# Reading a Tryptophan-Centred Epitope, Mutation by Mutation

Let's begin with a tryptophan on a helix of our target, a DUF5348 domain-containing protein from *Nocardiopsis*. It is a broad aromatic surface, with greasy neighbours and positive charges close by. Our binder is an antibody Fv, with a heavy chain (HC) and a light chain (LC). Structures and binding changes alike are computed by a model that scores predicted interfaces; nothing here is measured.

Target: MTGTLITKKSDIPASGRLGVWQGGEFSWYPHDAHEGYYYCQILGDGGDVVWRTTFDGRFLRELIMWKVERGLFRRRCEPLHTTQQVTRDR

Starting design, our first reference: VH: QVQLVQSGAEVKKPGASVKVSCKASGYTFTGYYISWVRQAPGQGLEWMGVIFDDGITNYAQKLQGRVTMTTDTSTSTAYMELRSLRSDDTAVYYCARGYHWPLDVWGQGTTVTVSS VL: DIQMTQSPSSLSASVGDRVTITCRASEDVAFLLSWYQQKPGKAPKLLIYAAKYLQTGVPSRFSGSGSGTDFTLTISSLQPEDFATYYCQQLLTPPTFGQGTKLEIK

In silico complex, binder last:
Amino acid sequence: MTGTLITKKSDIPASGRLGVWQGGEFSWYPHDAHEGYYYCQILGDGGDVVWRTTFDGRFLRELIMWKVERGLFRRRCEPLHTTQQVTRDR
Amino acid sequence: QVQLVQSGAEVKKPGASVKVSCKASGYTFTGYYISWVRQAPGQGLEWMGVIFDDGITNYAQKLQGRVTMTTDTSTSTAYMELRSLRSDDTAVYYCARGYHWPLDVWGQGTTVTVSS
Amino acid sequence: DIQMTQSPSSLSASVGDRVTITCRASEDVAFLLSWYQQKPGKAPKLLIYAAKYLQTGVPSRFSGSGSGTDFTLTISSLQPEDFATYYCQQLLTPPTFGQGTKLEIK
């Protein structure tokens, strides 16, 4: 079984993709140089950055739960695509 | 003390370019992103774009093709270059850092005047 | 793009008054909203982040509420130094600002 079922903040993995927002897929991964911080992004079909920010883990988990609890994101969090990792590095 | 200090005022002619610097001090530059926001005389705030510490950028659609944002991590300095200037680019240009919430510390602003 | 509409565009009030400024997003922005104060000739200053949290050093008479599309900034007892222009900003992309609310001495 791939992916992680999100029922509470502690279920949220260090990286993943979850749901559609602003016409793209929401994803996050650890910041390269700052422990406890995450790049958070919405990527379009071609890998274009629709939205990007940084959050500490507290606010990232609050946002994810806010969306999941309202049925705006699915509950199953999937691992990052290889394409998303390549786009992150660019 | 966390601080962003911007370069001085500029007067430019239409068609020219301007490059504004934004030097950060008092914090670890990596881990934060820099946004650029401008304000025309008597007008509200307009977001121009953002640059992250890994070099990824996202620009306002109306400025796409005319703006370039860069950083130099060795000097903790961000730069914004706006090309092909027009009279309606006359504004105060701000840099501001973001963390988990954008724009908690702002530079003092740089006035750019574009006149024929 | 997400449109941010502030109400009112301008407001006259007296020291000691309770002031409420609203901000409406054209689509869901969750709690990704900030409030800024700007005085003439100065850079904006962050007041409220994540819709409701007070930035360090901001007086407790400022508070924020709301989520989704409707947001409110409240000043519980207006002080002389609070006369300024106030902006909301949603943090999705493009992270658009409201048009501003100018708060003036009555």

Numbering runs sequentially along each chain. The tryptophan is target Trp66. In the starting model, LC Asp28, Ala30, Phe31 and Ser67 all touch it. Nearby, target Phe55, Phe59 and Leu63 add greasy surface, while target Arg52 and Lys67 supply positive charge.

## LC Phe31 to glycine

This variant carries the mutation phenylalanine 31 to glycine in CDR-L1, and its predicted binding is reduced. In the reference, LC Phe31 packs against target Glu62, Leu63 and Trp66. With glycine, the model finds no placement it trusts. The likely reason is that glycine has no side chain to cover that greasy surface. The reference stays.

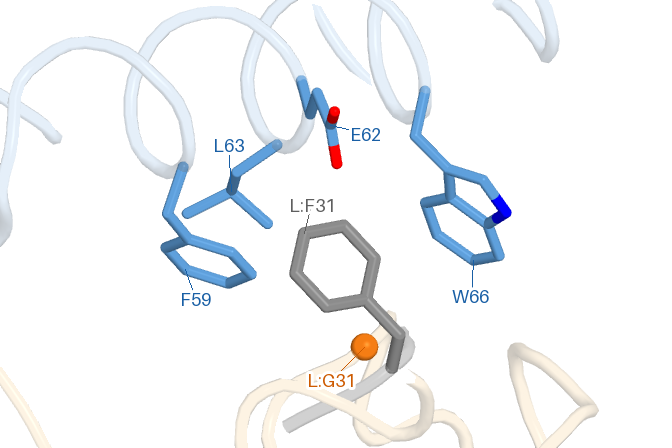
LC phenylalanine 31 to glycine, with the old side chain in gray, the new residue in orange and target residues Phe59, Glu62, Leu63 and Trp66 in blue. Only one of the repeated predictions is pictured each time, with dashes for its possible hydrogen bonds; some don't hold up in repeat predictions, and the text doesn't count them.

## HC Asp54 to glutamine

Now to CDR-H2, and aspartate 54 to glutamine. The mutation is predicted to be deleterious. HC Asp54 forms a salt bridge with target Arg52, whereas the glutamine variant yields no reliable pose. Glutamine is similar in character but neutral, so the lost charge pairing probably matters. We keep the reference.

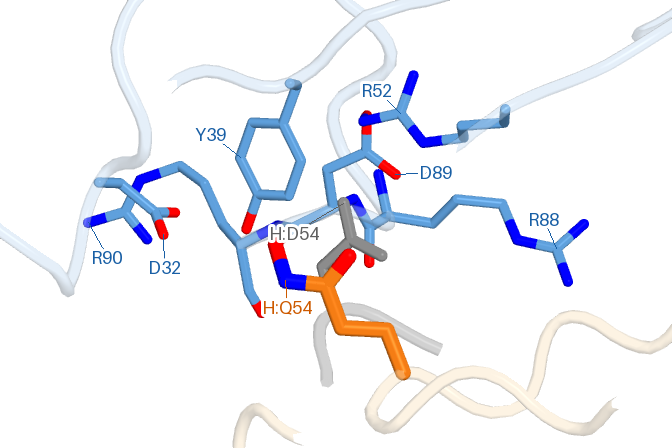
HC aspartate 54 to glutamine, shown with target residues Asp32, Tyr39, Arg52, Arg88, Asp89 and Arg90.

## HC Gly31 to serine, LC Asp28 to glutamate, LC Phe31 to lysine, LC Thr93 to methionine

Four mutations arrive together: glycine 31 to serine in CDR-H1, aspartate 28 to glutamate and phenylalanine 31 to lysine in CDR-L1, and threonine 93 to methionine in CDR-L3. Predicted affinity is much lower, and the reference is retained.

HC Gly31 makes only slight contact at the start. LC Asp28 pairs with target Lys67 and packs on target Trp66, LC Phe31 covers the greasy patch, and LC Thr93 hydrogen-bonds to target Gln22 and Val50. None of the replacements has a dependable modelled position. Lysine may suit the greasy patch poorly because it is charged, but the drop belongs to the group.

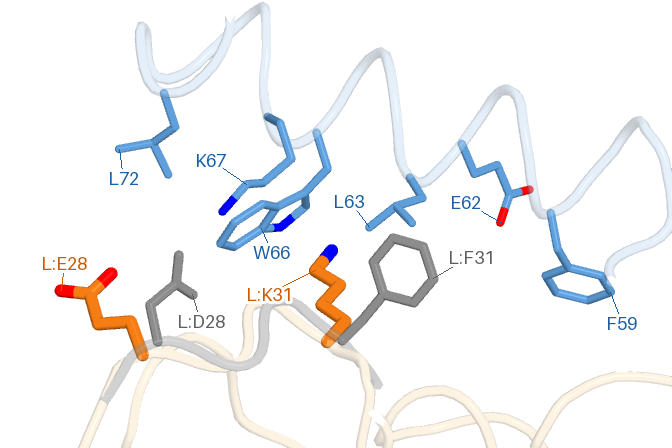
LC aspartate 28 to glutamate and phenylalanine 31 to lysine, laid onto the earlier design's pose, with target residues Phe59, Glu62, Leu63, Trp66, Lys67 and Leu72.

## LC Phe31 to methionine

Back to LC position 31 alone, with phenylalanine 31 to methionine. Predicted binding is essentially unchanged, so the reference stands. Methionine still packs on target Glu62, Leu63 and Trp66, and adds target Phe59. Elsewhere, HC His100 and LC Tyr49 let go of Phe59. A flexible, nonpolar side chain seems able to stand in for the aromatic ring.

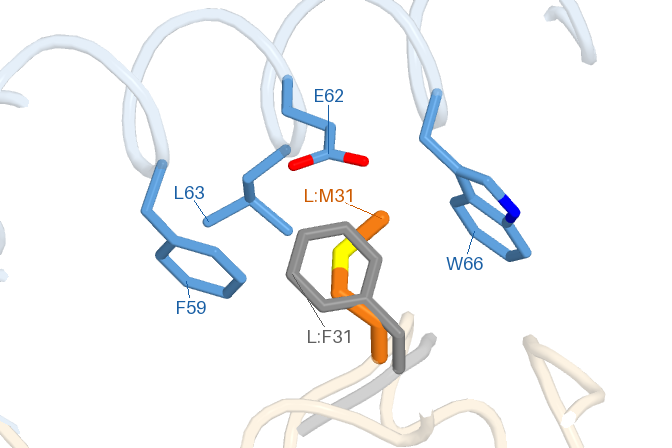
LC phenylalanine 31 to methionine, shown with target residues Phe59, Glu62, Leu63 and Trp66.

## LC Phe31 to isoleucine

What about a branched side chain? Phenylalanine 31 to isoleucine is predicted to be neutral, and the reference does not move. Isoleucine keeps all three contacts: target Glu62, Leu63 and Trp66. Greasy bulk, rather than aromaticity, looks like the requirement here.

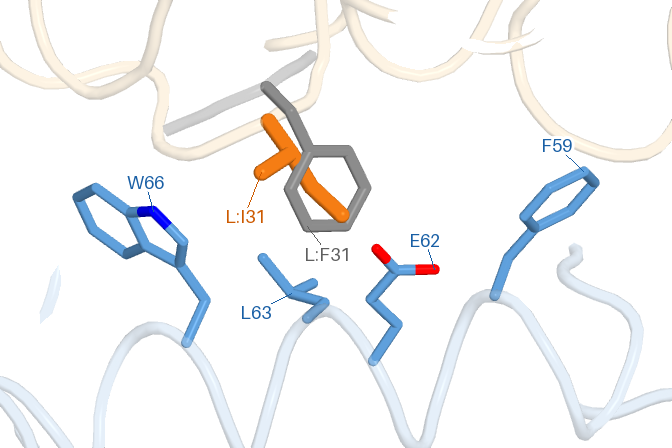
LC phenylalanine 31 to isoleucine, shown with target residues Phe59, Glu62, Leu63 and Trp66.

## HC Trp101 to methionine

In CDR-H3, we mutate tryptophan 101 to methionine. The modelled interface holds level, neither better nor worse, and the reference remains. HC Trp101 packs on target Phe55 and Phe59; methionine keeps Phe55 and exchanges Phe59 for target Thr53. Another nonpolar side chain apparently serves well enough.

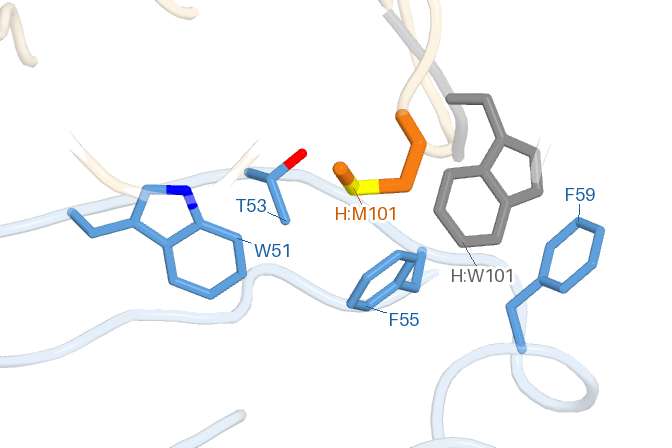
HC tryptophan 101 to methionine, shown with target residues Trp51, Thr53, Phe55 and Phe59.

## HC Gly31 to histidine, HC Phe52 to histidine, LC Leu92 to phenylalanine, LC Thr93 to serine

This variant combines glycine 31 to histidine in CDR-H1, phenylalanine 52 to histidine in CDR-H2, and leucine 92 to phenylalanine with threonine 93 to serine in CDR-L3. The modelled interface deteriorates badly, and we return to the reference.

HC Phe52 had packed on target Arg52 and Thr53, and LC Leu92 on target Trp21, Gln22 and Trp51. After the mutations, no position is modelled with confidence. That leaves no new contacts to reason from, and no way to divide the blame among the four.

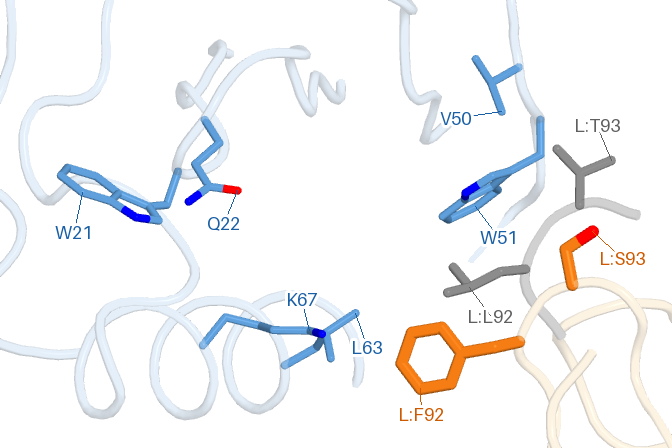
LC leucine 92 to phenylalanine and threonine 93 to serine, shown with target residues Trp21, Gln22, Val50, Trp51, Leu63 and Lys67.

## LC Leu92 to aspartate

Staying in CDR-L3, leucine 92 to aspartate stands alone. Predicted affinity is much higher, and this variant becomes the reference.

LC Leu92 gives up its packing on target Trp21, Gln22 and Trp51, and LC Asp92 forms a salt bridge with target Lys67. LC Asp28 loses its own salt bridge to that lysine but gains a hydrogen bond to target Trp66. The natural inference is that a negative charge suits this spot beside a positive one.

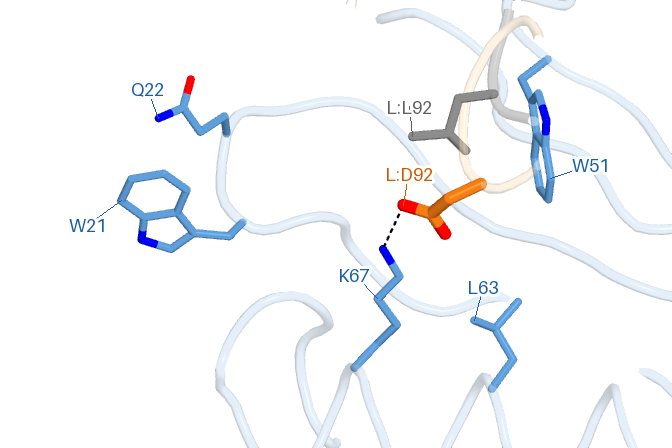
LC leucine 92 to aspartate, shown with target residues Trp21, Gln22, Trp51, Leu63 and Lys67.

## HC Phe52 to tyrosine, HC His100 to glutamine, HC Trp101 to phenylalanine, LC Leu91 to serine

Four mutations again: phenylalanine 52 to tyrosine in CDR-H2, histidine 100 to glutamine and tryptophan 101 to phenylalanine in CDR-H3, and leucine 91 to serine in CDR-L3. Together they improve predicted binding, and the set is carried forward as the reference.

HC Tyr52 keeps its packing on target Arg52 and adds a hydrogen bond to that residue's backbone. HC His100 touched only target Asp56; HC Gln100 hydrogen-bonds to Asp56 and packs on target Phe55 and Phe59 too. HC Phe101 shifts from Phe55 to Phe59. LC Ser91 preserves the backbone hydrogen bond to target Trp51. Added polar contacts may help, but no single mutation can claim the gain.

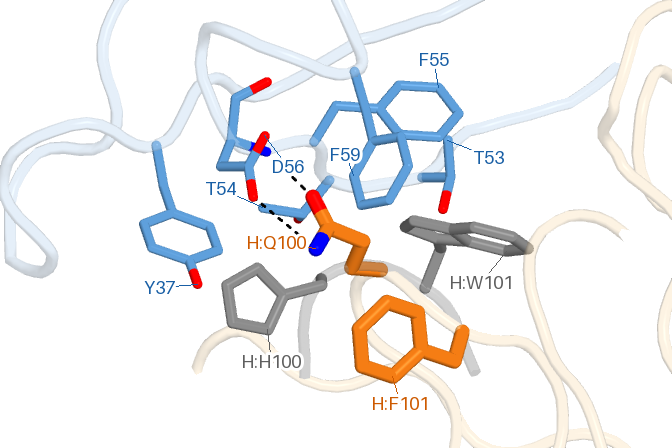
HC histidine 100 to glutamine and tryptophan 101 to phenylalanine, shown with target residues Tyr37, Thr53, Thr54, Phe55, Asp56 and Phe59.

## HC Tyr33 to aspartate

In CDR-H1, tyrosine 33 to aspartate gives reduced predicted binding, so the reference holds. HC Tyr33 packs on target Trp51 and Thr53; HC Asp33 has no lasting contact with the target. A small, charged side chain is presumably a poor substitute for an aromatic one beside a tryptophan.

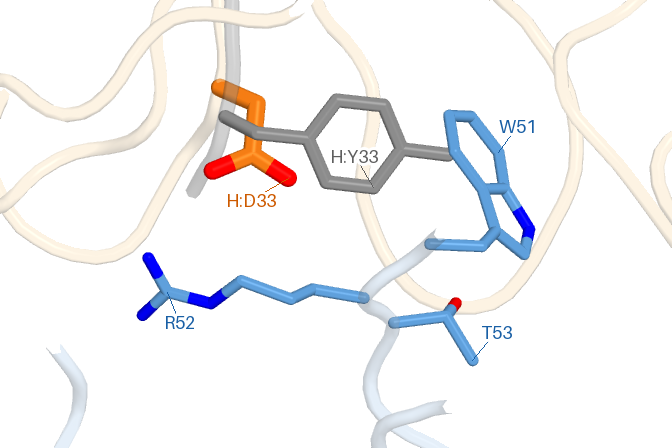
HC tyrosine 33 to aspartate, shown with target residues Trp51, Arg52 and Thr53.

## HC Ile56 to phenylalanine, HC Tyr99 to glycine, LC Asp28 to valine, LC Asp92 to glutamate

Here we combine isoleucine 56 to phenylalanine in CDR-H2, tyrosine 99 to glycine in CDR-H3, aspartate 28 to valine in CDR-L1 and aspartate 92 to glutamate in CDR-L3. The combination is predicted to be strongly deleterious, and the reference survives.

HC Phe56 gains packing on target Val49 and Arg52, and LC Glu92 keeps the salt bridge with target Lys67. LC Val28 loses the hydrogen bond to target Trp66. Most visibly, HC Tyr99 had packed on target His31, His34, Tyr37 and Thr54, and HC Gly99 holds nothing. Losing that large side chain is a plausible cause, though not an isolated one.

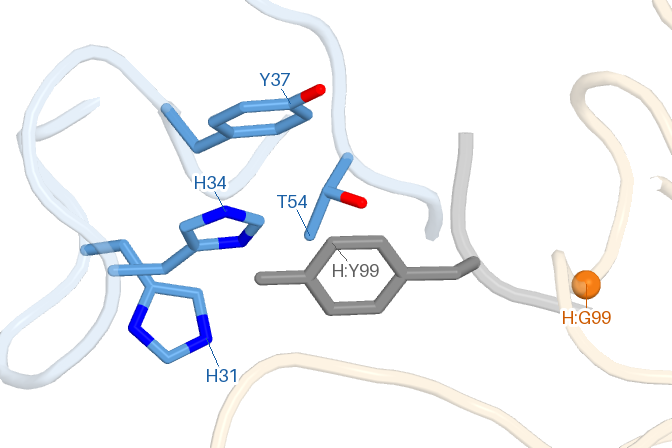
HC tyrosine 99 to glycine, shown with target residues His31, His34, Tyr37 and Thr54.

## HC Thr30 to tyrosine, LC Tyr53 to tryptophan, LC Ser91 to asparagine, LC Thr93 to serine

The next variant joins threonine 30 to tyrosine in CDR-H1, tyrosine 53 to tryptophan in CDR-L2, and serine 91 to asparagine with threonine 93 to serine in CDR-L3. Predicted affinity falls sharply; the reference is kept.

The contacts do not readily explain this. HC Tyr30 gains target Asp32, Ala33 and Arg88, and LC Trp53 still packs on target Phe59. LC Asn91 does lose the backbone hydrogen bond to target Trp51, but that seems slight for so large a fall.

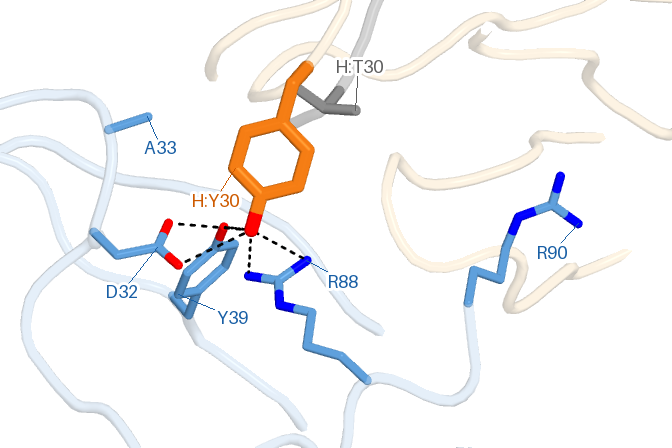
HC threonine 30 to tyrosine, shown with target residues Asp32, Ala33, Tyr39, Arg88 and Arg90.

## HC Leu103 to phenylalanine

Leucine 103 to phenylalanine lies in CDR-H3 but away from the target. It is predicted to be beneficial, and the variant becomes the reference. Neither side chain has a stable target contact, and a few packing contacts elsewhere are even lost. The contacts leave this gain unexplained.

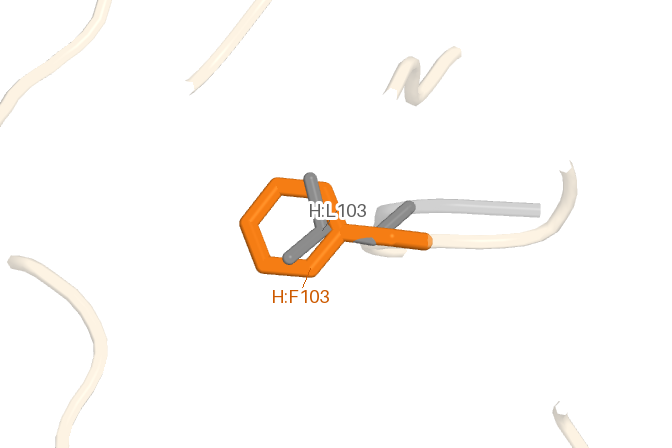
HC leucine 103 to phenylalanine, with no target residue close enough to be drawn.

## LC Leu32 to valine

In CDR-L1, leucine 32 to valine leaves predicted binding unchanged, and the reference stays put. LC Leu32 packs on target Phe55 and Leu63; the smaller valine only grazes Leu63. Meanwhile HC Tyr33, Val50 and Tyr52 gain packing on target Trp51, which may compensate.

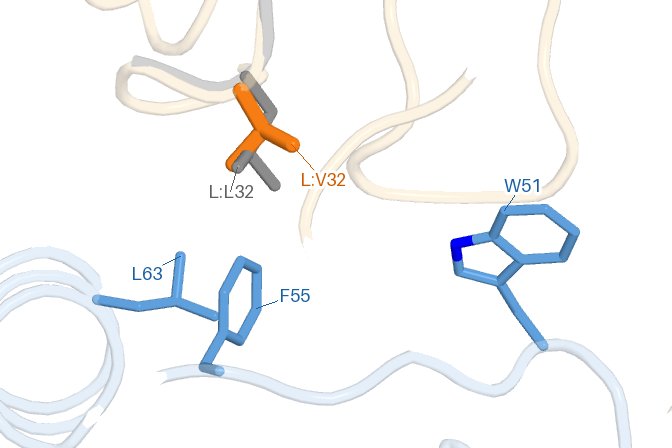
LC leucine 32 to valine, shown with target residues Trp51, Phe55 and Leu63.

## HC Gly31 to serine

Finally for CDR-H1, glycine 31 to serine is tested by itself. It is predicted to be neutral, so the reference is not replaced. Glycine has only a light touch on target Thr54, and serine has no steady contact at all. With so little at stake here, a small change plausibly costs nothing.

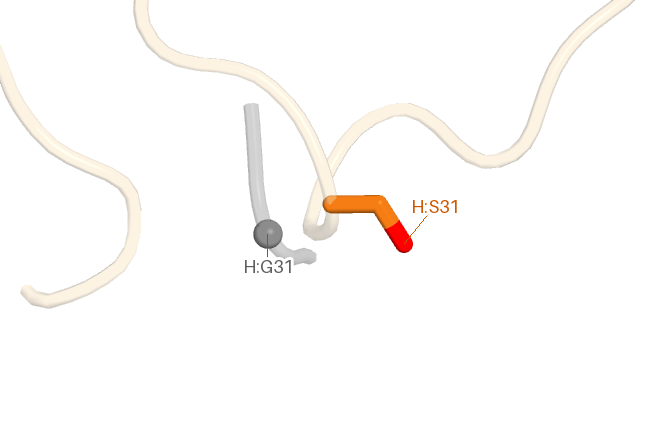
HC glycine 31 to serine, with no target residue close enough to be drawn.

## The design that stands

The best design overall is the HC Phe103 variant, which also carries LC Asp92 and the four mutations that arrived with HC Gln100. Its predicted binding is far better than the starting design's, and its interface is modelled with confidence.

Final design: VH: QVQLVQSGAEVKKPGASVKVSCKASGYTFTGYYISWVRQAPGQGLEWMGVIYDDGITNYAQKLQGRVTMTTDTSTSTAYMELRSLRSDDTAVYYCARGYQFPFDVWGQGTTVTVSS VL: DIQMTQSPSSLSASVGDRVTITCRASEDVAFLLSWYQQKPGKAPKLLIYAAKYLQTGVPSRFSGSGSGTDFTLTISSLQPEDFATYYCQQSDTPPTFGQGTKLEIK

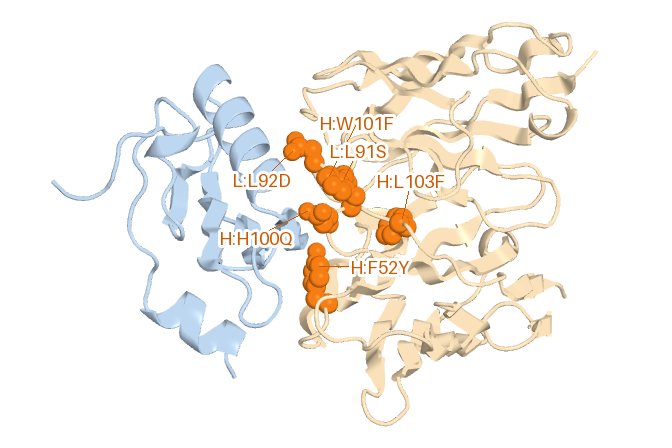
The whole final complex, with the target in pale blue, the binder in pale orange and the side chains that differ from the start as orange spheres.

## What this target wants from a binder

The predictions favor matching three features of the surface. Near target Lys67, they favor an acid at LC 92: aspartate brings the clearest single gain. Glutamate keeps the salt bridge, but is tried only within a failing group. Near target Arg52, they favor aspartate at HC 54, where neutral glutamine does worse.

On the greasy patch around target Phe59, Leu63 and Trp66, LC 31 needs nonpolar bulk. Phenylalanine, methionine and isoleucine are predicted to be equivalent, while glycine is worse; lysine is suspect, though never tested alone. LC 32 accepts leucine or valine.

Aromatic side chains suit HC 33, beside target Trp51, and probably HC 99, beside target His34 and Tyr37, though glycine at 99 is tried only in company. HC Tyr52, Gln100 and Phe101 and LC Ser91 belong to a successful set whose individual shares are unknown. HC 31 tolerates serine, and HC 103 favors phenylalanine for reasons the contacts don't show.

What to avoid, then, is removing bulk from the greasy patch, neutralising the acid that faces Arg52, or placing an acid against Trp51. Be cautious, too, with LC Thr93: every group that changes it fares much worse, yet no variant tests it alone.